Engineer: The binder covers a patch of target made of a helix and the strands beside it, where hydrophobic side chains lie among charged ones. The target is a Secretin/TonB short N-terminal domain-containing protein from Verrucomicrobiota, and the binder is a 66-residue helical miniprotein.

Target: MKTSLIGSKVSTAVMLLTTALFMSGAGFSAKAEDVNAVYQQGRAAYYKGDMQTAFQLLSRVAAANPKHAETANMLAYIRAHHQPADNSLKTQYASVTLPKVEMADVTLAEAIEALRALSKNASGGKVVPNVIVKGEELGQKKLSLSLSNVPLNEALNYVTQLVGAKATYDKHAVILSSQADTVTTTTDTK

Starting binder: SRYQNQLIEEYFRLARRYFRLKRRADRAAADGDEGEQRRLERLMRETREEARRVLRLMVEAFNNDD

In silico complex, binder last:
């Protein structure tokens, strides 16, 4: 049974950067590392266009030295120009409330078509979910559900869980795949 | 539109009918009544086929909505 703990929620800080395993030594800055060396690495990543690495490293620099103007400027640029696209799509779908969803013994493919029609009806045509199902076998899996007053993103989550799949919100689509791993559970090296 | 909403309600009505038929078919199976079980399972398949037809009409109606 999967919990409703969707990685990035309230428990993010609780995980204490879990990691499954948290770095030791004296906490986040236990490395007592040369802040200047971390800055140079972050700056190098920034100018190479690796904004994920740059953000991670420069945020550590800013935590150790909040008045470092060059770090603050780079972080401001990253925040202004490199927003995660998946938050945008998930927020858009959350704005649509489906008053009722009742489906009995439908395939995943059929459920998605039904949700697309229901979303179009509920949103006046403004929001129609773009869902990609990876694998014909996944699309053939059967499910049943009955929901009331549920946001579209949550309806998609329920449908996904009922067939044992995972949903990945990309920039332009929600991708459903049969592997239950989430990006957050497999990202200790990514 | 009123037609679009009627199609949605019909789709949901067919889902509820399917659940009712399934409960009866499961009871017939538990009672060993194979004839009633087969009859109800046939009605279940027909109900699912009708639900698919209504879904196609829903998709068409929303695609034609101007």

Analyst: All structures and outcomes here come from computation, not experiment. Residues numbered 100 or higher are the target's, and lower ones are the binder's. The binder's first helix runs mainly along the strand from Lys100 to Asp105, and its second faces the target helix from Glu110 to Asn121.

Engineer: Is predicted binding impaired by R16N+R48V?

Analyst: Not at all; it's enhanced, and this mutant becomes the running best. Asn16 gives up a salt bridge to Glu102 but escapes the like charge of Lys100. Val48 still touches Asp105, without arginine's hydrogen bond to that backbone or salt bridge to Glu110. With those bonds gone, the contacts don't readily explain the gain.

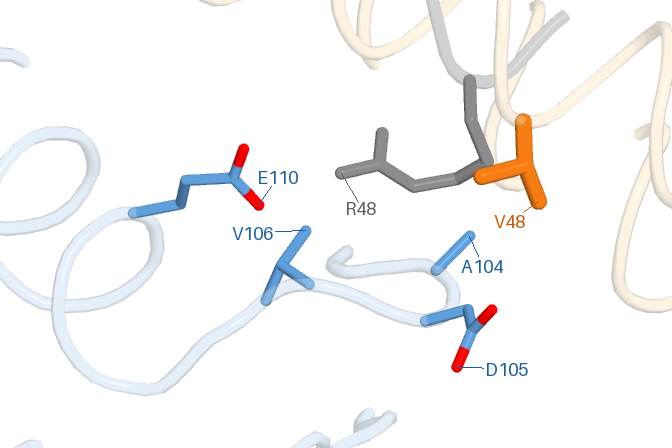
R48V near target Asp105 and Glu110, with the old side chain gray, the new one orange and target residues blue. These views use one predicted model apiece and draw its polar contacts as dashes; the text goes by what most predictions agree on, which may be fewer bonds.

Engineer: Might F12Q+A15V+E49R+F62Y be expected to bind more poorly?

Analyst: Yes, far more poorly, with no reliable placement on the target. Phe12 lay against Lys100, Val101, Glu102 and Leu118, and Phe62 against Ala117, Lys120 and Asn121. Polar glutamine may cover Phe12's site badly, though Ala15, beside Glu102, also grows. Glu49 had no steady contact.

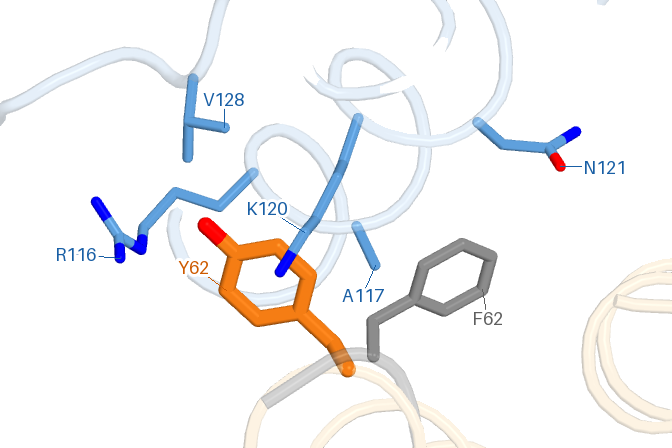
F62Y laid onto the earlier pose, near target Ala117, Lys120 and Asn121.

Engineer: Is Y11W+F19M+E49A expected to increase affinity?

Analyst: No; a large decrease is expected. Tyr11 only grazed the strand, whereas Trp11 rests against Met103 and Ala114. Met19 trades phenylalanine's contacts with Met103 and Ser144 through Ser146 for Ala104, and Ala49 stays uninvolved. The binder shifts, perhaps to accommodate tryptophan, and Val48 leaves Asp105.

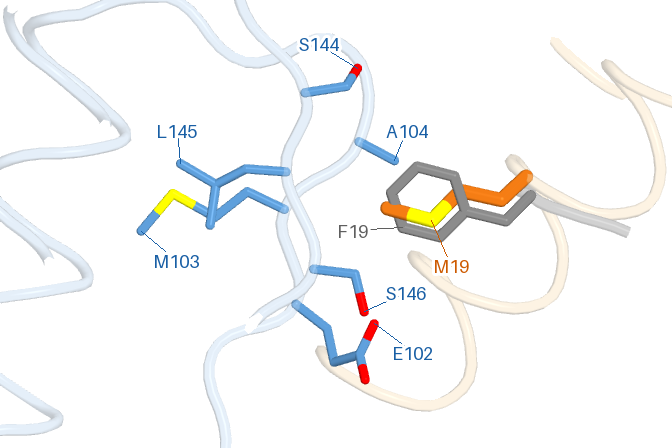
F19M near target Met103, Ala104 and Ser144.

Engineer: Is N5Q+F19R predicted to bind less well than the running best?

Analyst: Yes, much less well, and no convincing complex forms. Asn5 was hydrogen-bonded to Asn121, and Phe19 covered Met103. Longer glutamine might miss that bond, or arginine might fit poorly beside Met103.

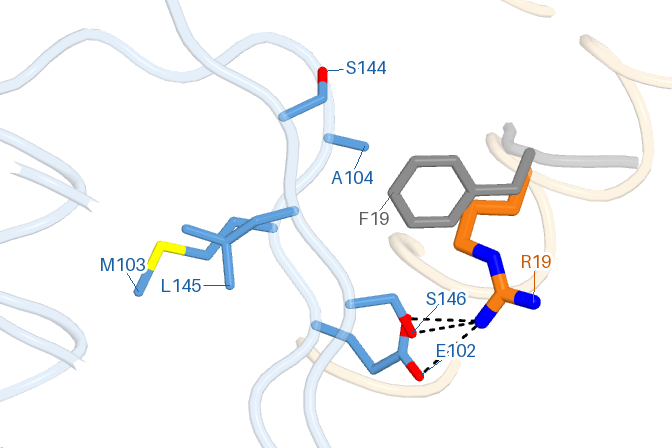
F19R near target Met103 and Ser144.

Engineer: Does V48R+F62V+N63D impair binding in the model?

Analyst: No, it enhances it, giving a new running best. Arg48 regains the Asp105 backbone and Glu110. Val62 keeps touching Ala117 and Lys120, though it loses Asn121 and a backbone hydrogen bond. Asn63 merely brushed Glu113, but Asp63 forms a salt bridge with Lys120. Elsewhere, Gln4 hydrogen-bonds to Asn121 and Tyr11 to Glu110. Matching charges at both ends of the target helix plausibly helps.

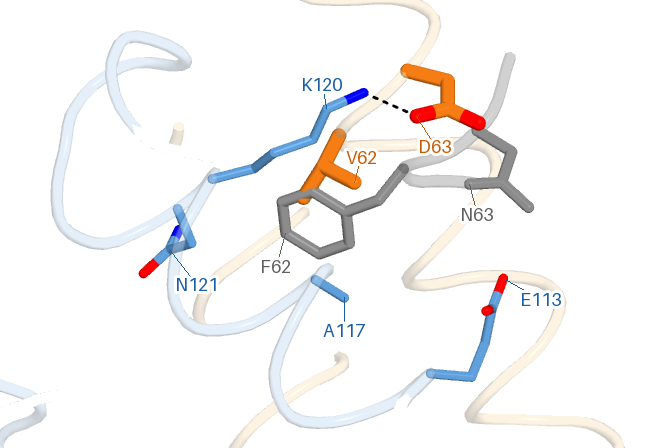
F62V+N63D near target Glu113, Ala117 and Lys120.

Engineer: Should we expect poorer binding from N5I+Y11M+R48H?

Analyst: Yes, far poorer, with no dependable pose. Isoleucine and methionine lack the groups that bonded Asn5 to Asn121 and Tyr11 to Glu110. Histidine, shorter than arginine and mostly neutral, probably cannot link Asp105 and Glu110 either.

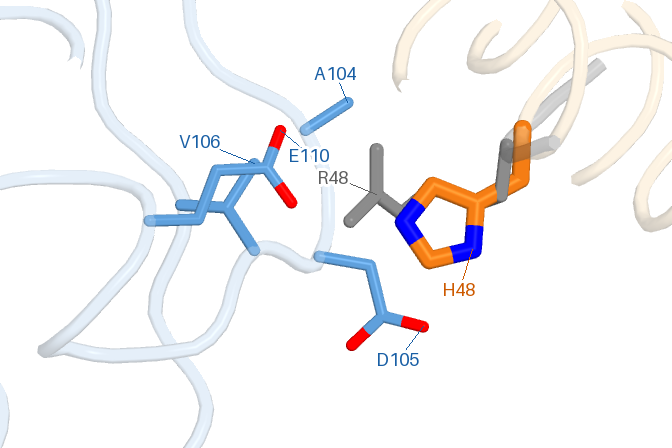
R48H laid onto the earlier pose, near target Asp105 and Glu110.

Engineer: Is an increase in affinity expected from Q4R+A15W+L55A+V62F?

Analyst: No; a steep decrease is expected, and the placement is uncertain. Tryptophan may crowd Glu102 and Met103, where little Ala15 fitted, while alanine probably leaves a gap where Leu55 met Glu110, Glu113 and Ala114. Gln4's bond to Asn121 is also at risk. Phe62 appeared in earlier well-placed designs, so it is a weaker suspect.

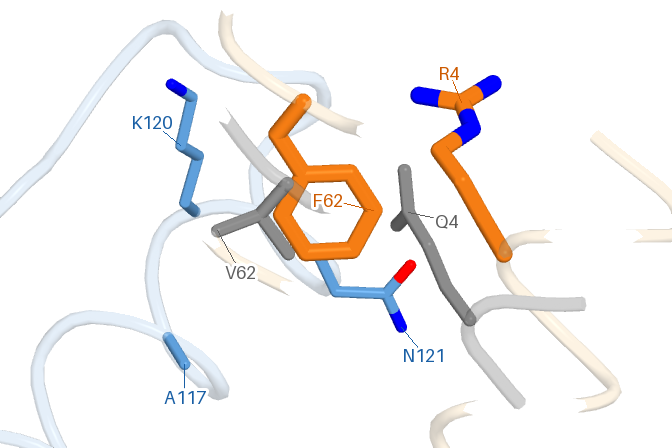
V62F+Q4R near target Ala117, Lys120 and Asn121.

Engineer: Does F19M+L55P bind less well than the running best in the prediction?

Analyst: Yes, far less well, without a trustworthy pose. Phe19 touched Met103, Ala104 and Ser144, but proline is the likelier cause. It lacks a backbone amide hydrogen and could kink the second helix just where Leu55 meets the target.

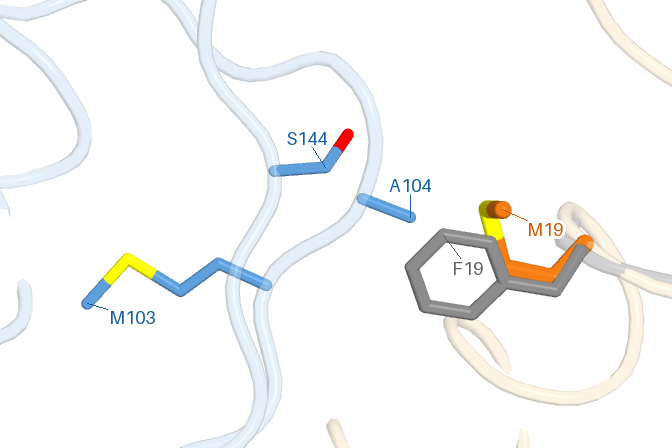
F19M laid onto the earlier pose, near target Met103, Ala104 and Ser144.

Engineer: Is modelled binding impaired by N5Y+F12Y?

Analyst: Yes, severely. Tyr5 loses the bond to Asn121. Tyr12 stays on the strand and hydrogen-bonds to Lys100's backbone, but no longer touches Leu118, and Tyr11 loses Glu110 and Ala114. The new bond apparently cannot make up for the weaker grip on the target helix.

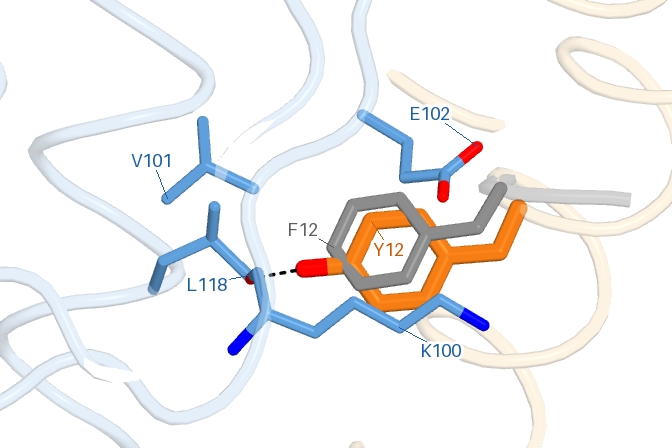
F12Y near target Lys100, Val101, Glu102 and Leu118.

Engineer: Might A15F+F19V+R52K be expected to bind more poorly?

Analyst: Yes, much poorer binding is expected. Phe15 adds Ala104 to alanine's contacts, while Val19 loses touch with the target. Lys52, like arginine, only skims Glu110. Moving the ring one helical turn seems a poor exchange, though the contacts leave the size of the drop unexplained.

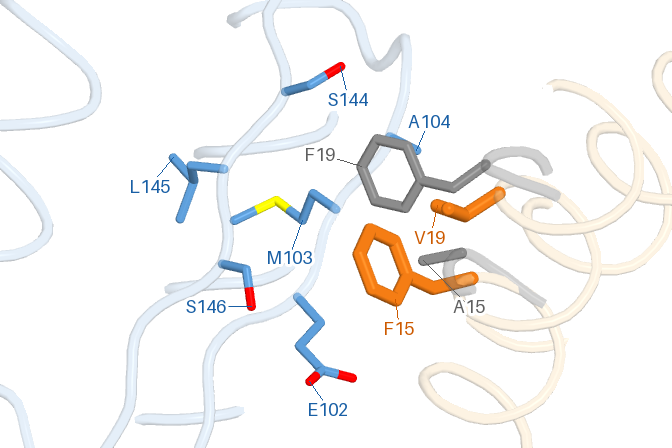
A15F+F19V near target Glu102, Met103, Ala104 and Ser144.

Engineer: Is N16R+F19E+M58L+D65G expected to increase affinity?

Analyst: Yes, an increase is expected, and it becomes the running best. Arg16 restores the Glu102 salt bridge, despite nearby Lys100. Leu58 settles against Ala117, which methionine only grazed. Glu19 keeps just Ala104, and loop position 65 remains clear of the target. The bridge and closer hydrophobic fit may both contribute, but Asn16 also featured in a gain, so arginine's own worth is uncertain.

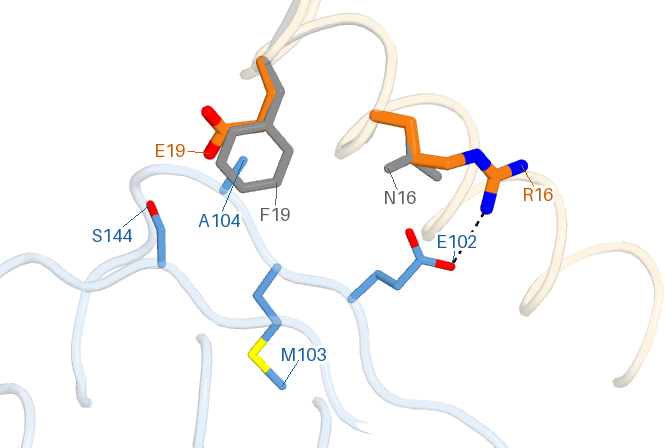
F19E+N16R near target Glu102, Met103 and Ala104.

Engineer: Is I8Y+R52E+V62A predicted to bind less well than the running best?

Analyst: Yes, far less well; it finds no reliable position. Tyrosine may be too bulky where Ile8 met Leu118 and Asn121. Glu52 would put a like charge near Glu110, and Ala62 offers less surface to Ala117 and Lys120.

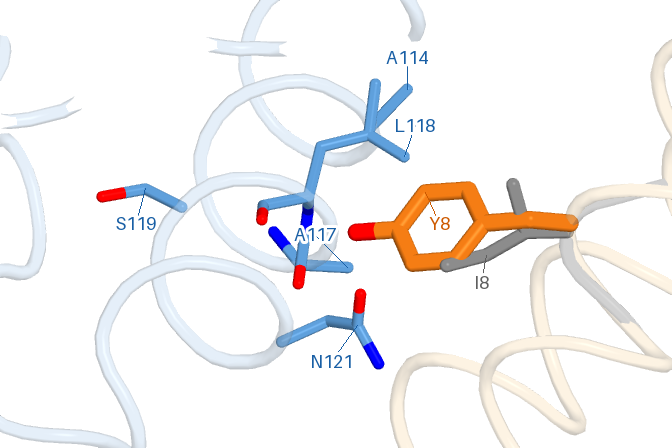
I8Y laid onto the earlier pose, near target Leu118 and Asn121.

Engineer: Does A15L+E19D+R48P impair predicted binding?

Analyst: Yes, greatly, leaving no credible pose. Leucine may crowd Glu102 and Met103, and shorter aspartate may miss Ala104. Proline removes the side chain that held Asp105 and Glu110, and could distort the helix.

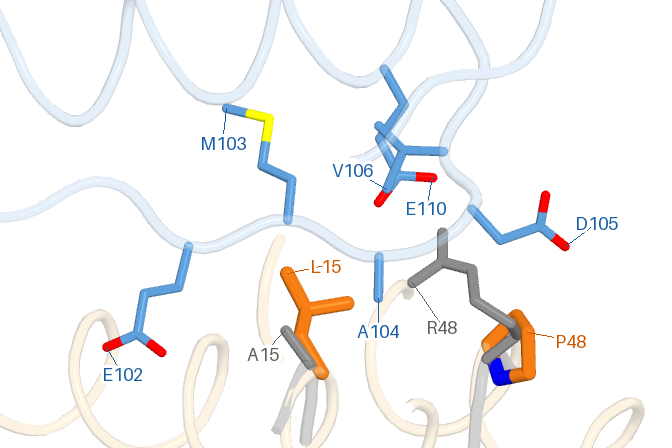
A15L+R48P laid onto the earlier pose, near target Glu102, Met103, Asp105 and Glu110.

Engineer: Would Y11W+E19M+L58I+V62F be expected to bind more poorly?

Analyst: Yes, poorer binding is expected. Trp11 gains Met103 and Val106 but forfeits tyrosine's bond to Glu110. Ile58 scarcely reaches Ala117, and Met19 keeps Ala104. Phe62 adds Asn121, while Gln4 loses its bond there. The lost hydrogen bonds may outweigh the added bulk, even with Arg52 now bridging to Glu110.

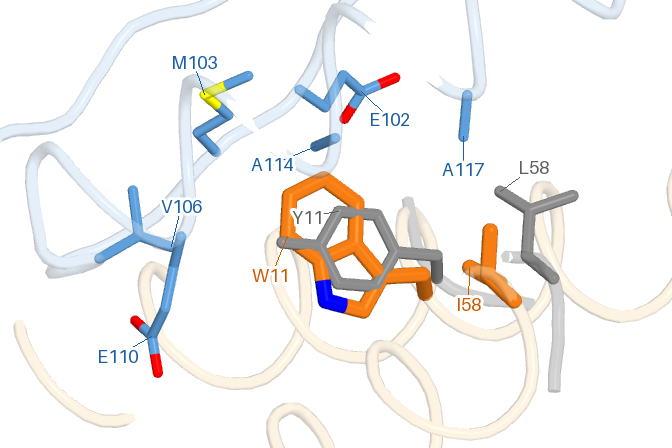
Y11W+L58I near target Met103, Val106, Glu110, Ala114 and Ala117.

Engineer: Is I8A+F12Q+A15I+V62Y expected to raise affinity?

Analyst: No; a large fall is expected, with no convincing placement. Ile8 and Phe12 both covered Leu118, which alanine and glutamine probably leave exposed. Larger side chains also arrive at position 15, beside Met103, and position 62, beside Ala117.

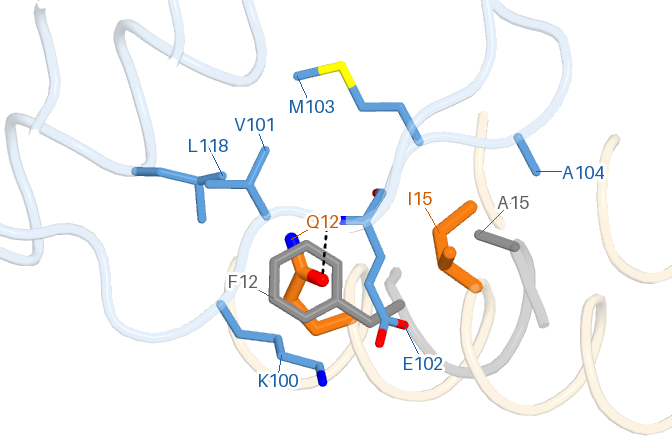
F12Q+A15I near target Val101, Glu102, Met103 and Leu118.

Engineer: Which design comes out best overall?

Analyst: The running best, which differs from the start by F19E+M58L+F62V+N63D+D65G. It is predicted to bind far better than the start, with a confidently modelled interface.

Final binder: SRYQNQLIEEYFRLARRYERLKRRADRAAADGDEGEQRRLERLMRETREEARRVLRLLVEAVDNGD

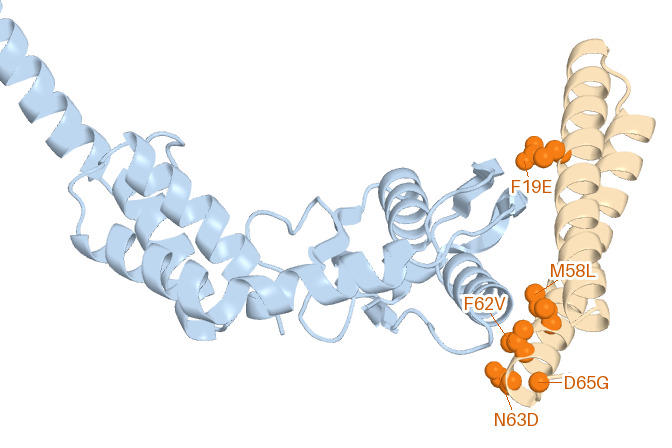
The final complex, with the target pale blue, the binder pale orange and side chains that differ from the start as orange spheres.

Engineer: What does this target want from a binder?

Analyst: No swap was tested alone, so individual roles are inferred. The predictions favor a hydrophobic center: Ile8 and Phe12 over Leu118, small Ala15 against Glu102 and Met103, Leu55 against Ala114, and Leu58 and Val62 against Ala117. Position 19 need not be aromatic.

Around that center, they favor opposite charges, with Arg16 facing Glu102, Arg48 facing Glu110 and Asp63 facing Lys120. Hydrogen bonds complete the rim, from Gln4 and Asn5 to Asn121, Tyr11 to Glu110 and Tyr18 to Asp105. They disfavor mutants that enlarge Ala15, put tryptophan at 11, introduce helix prolines, or replace Ile8, Phe12 or Leu55.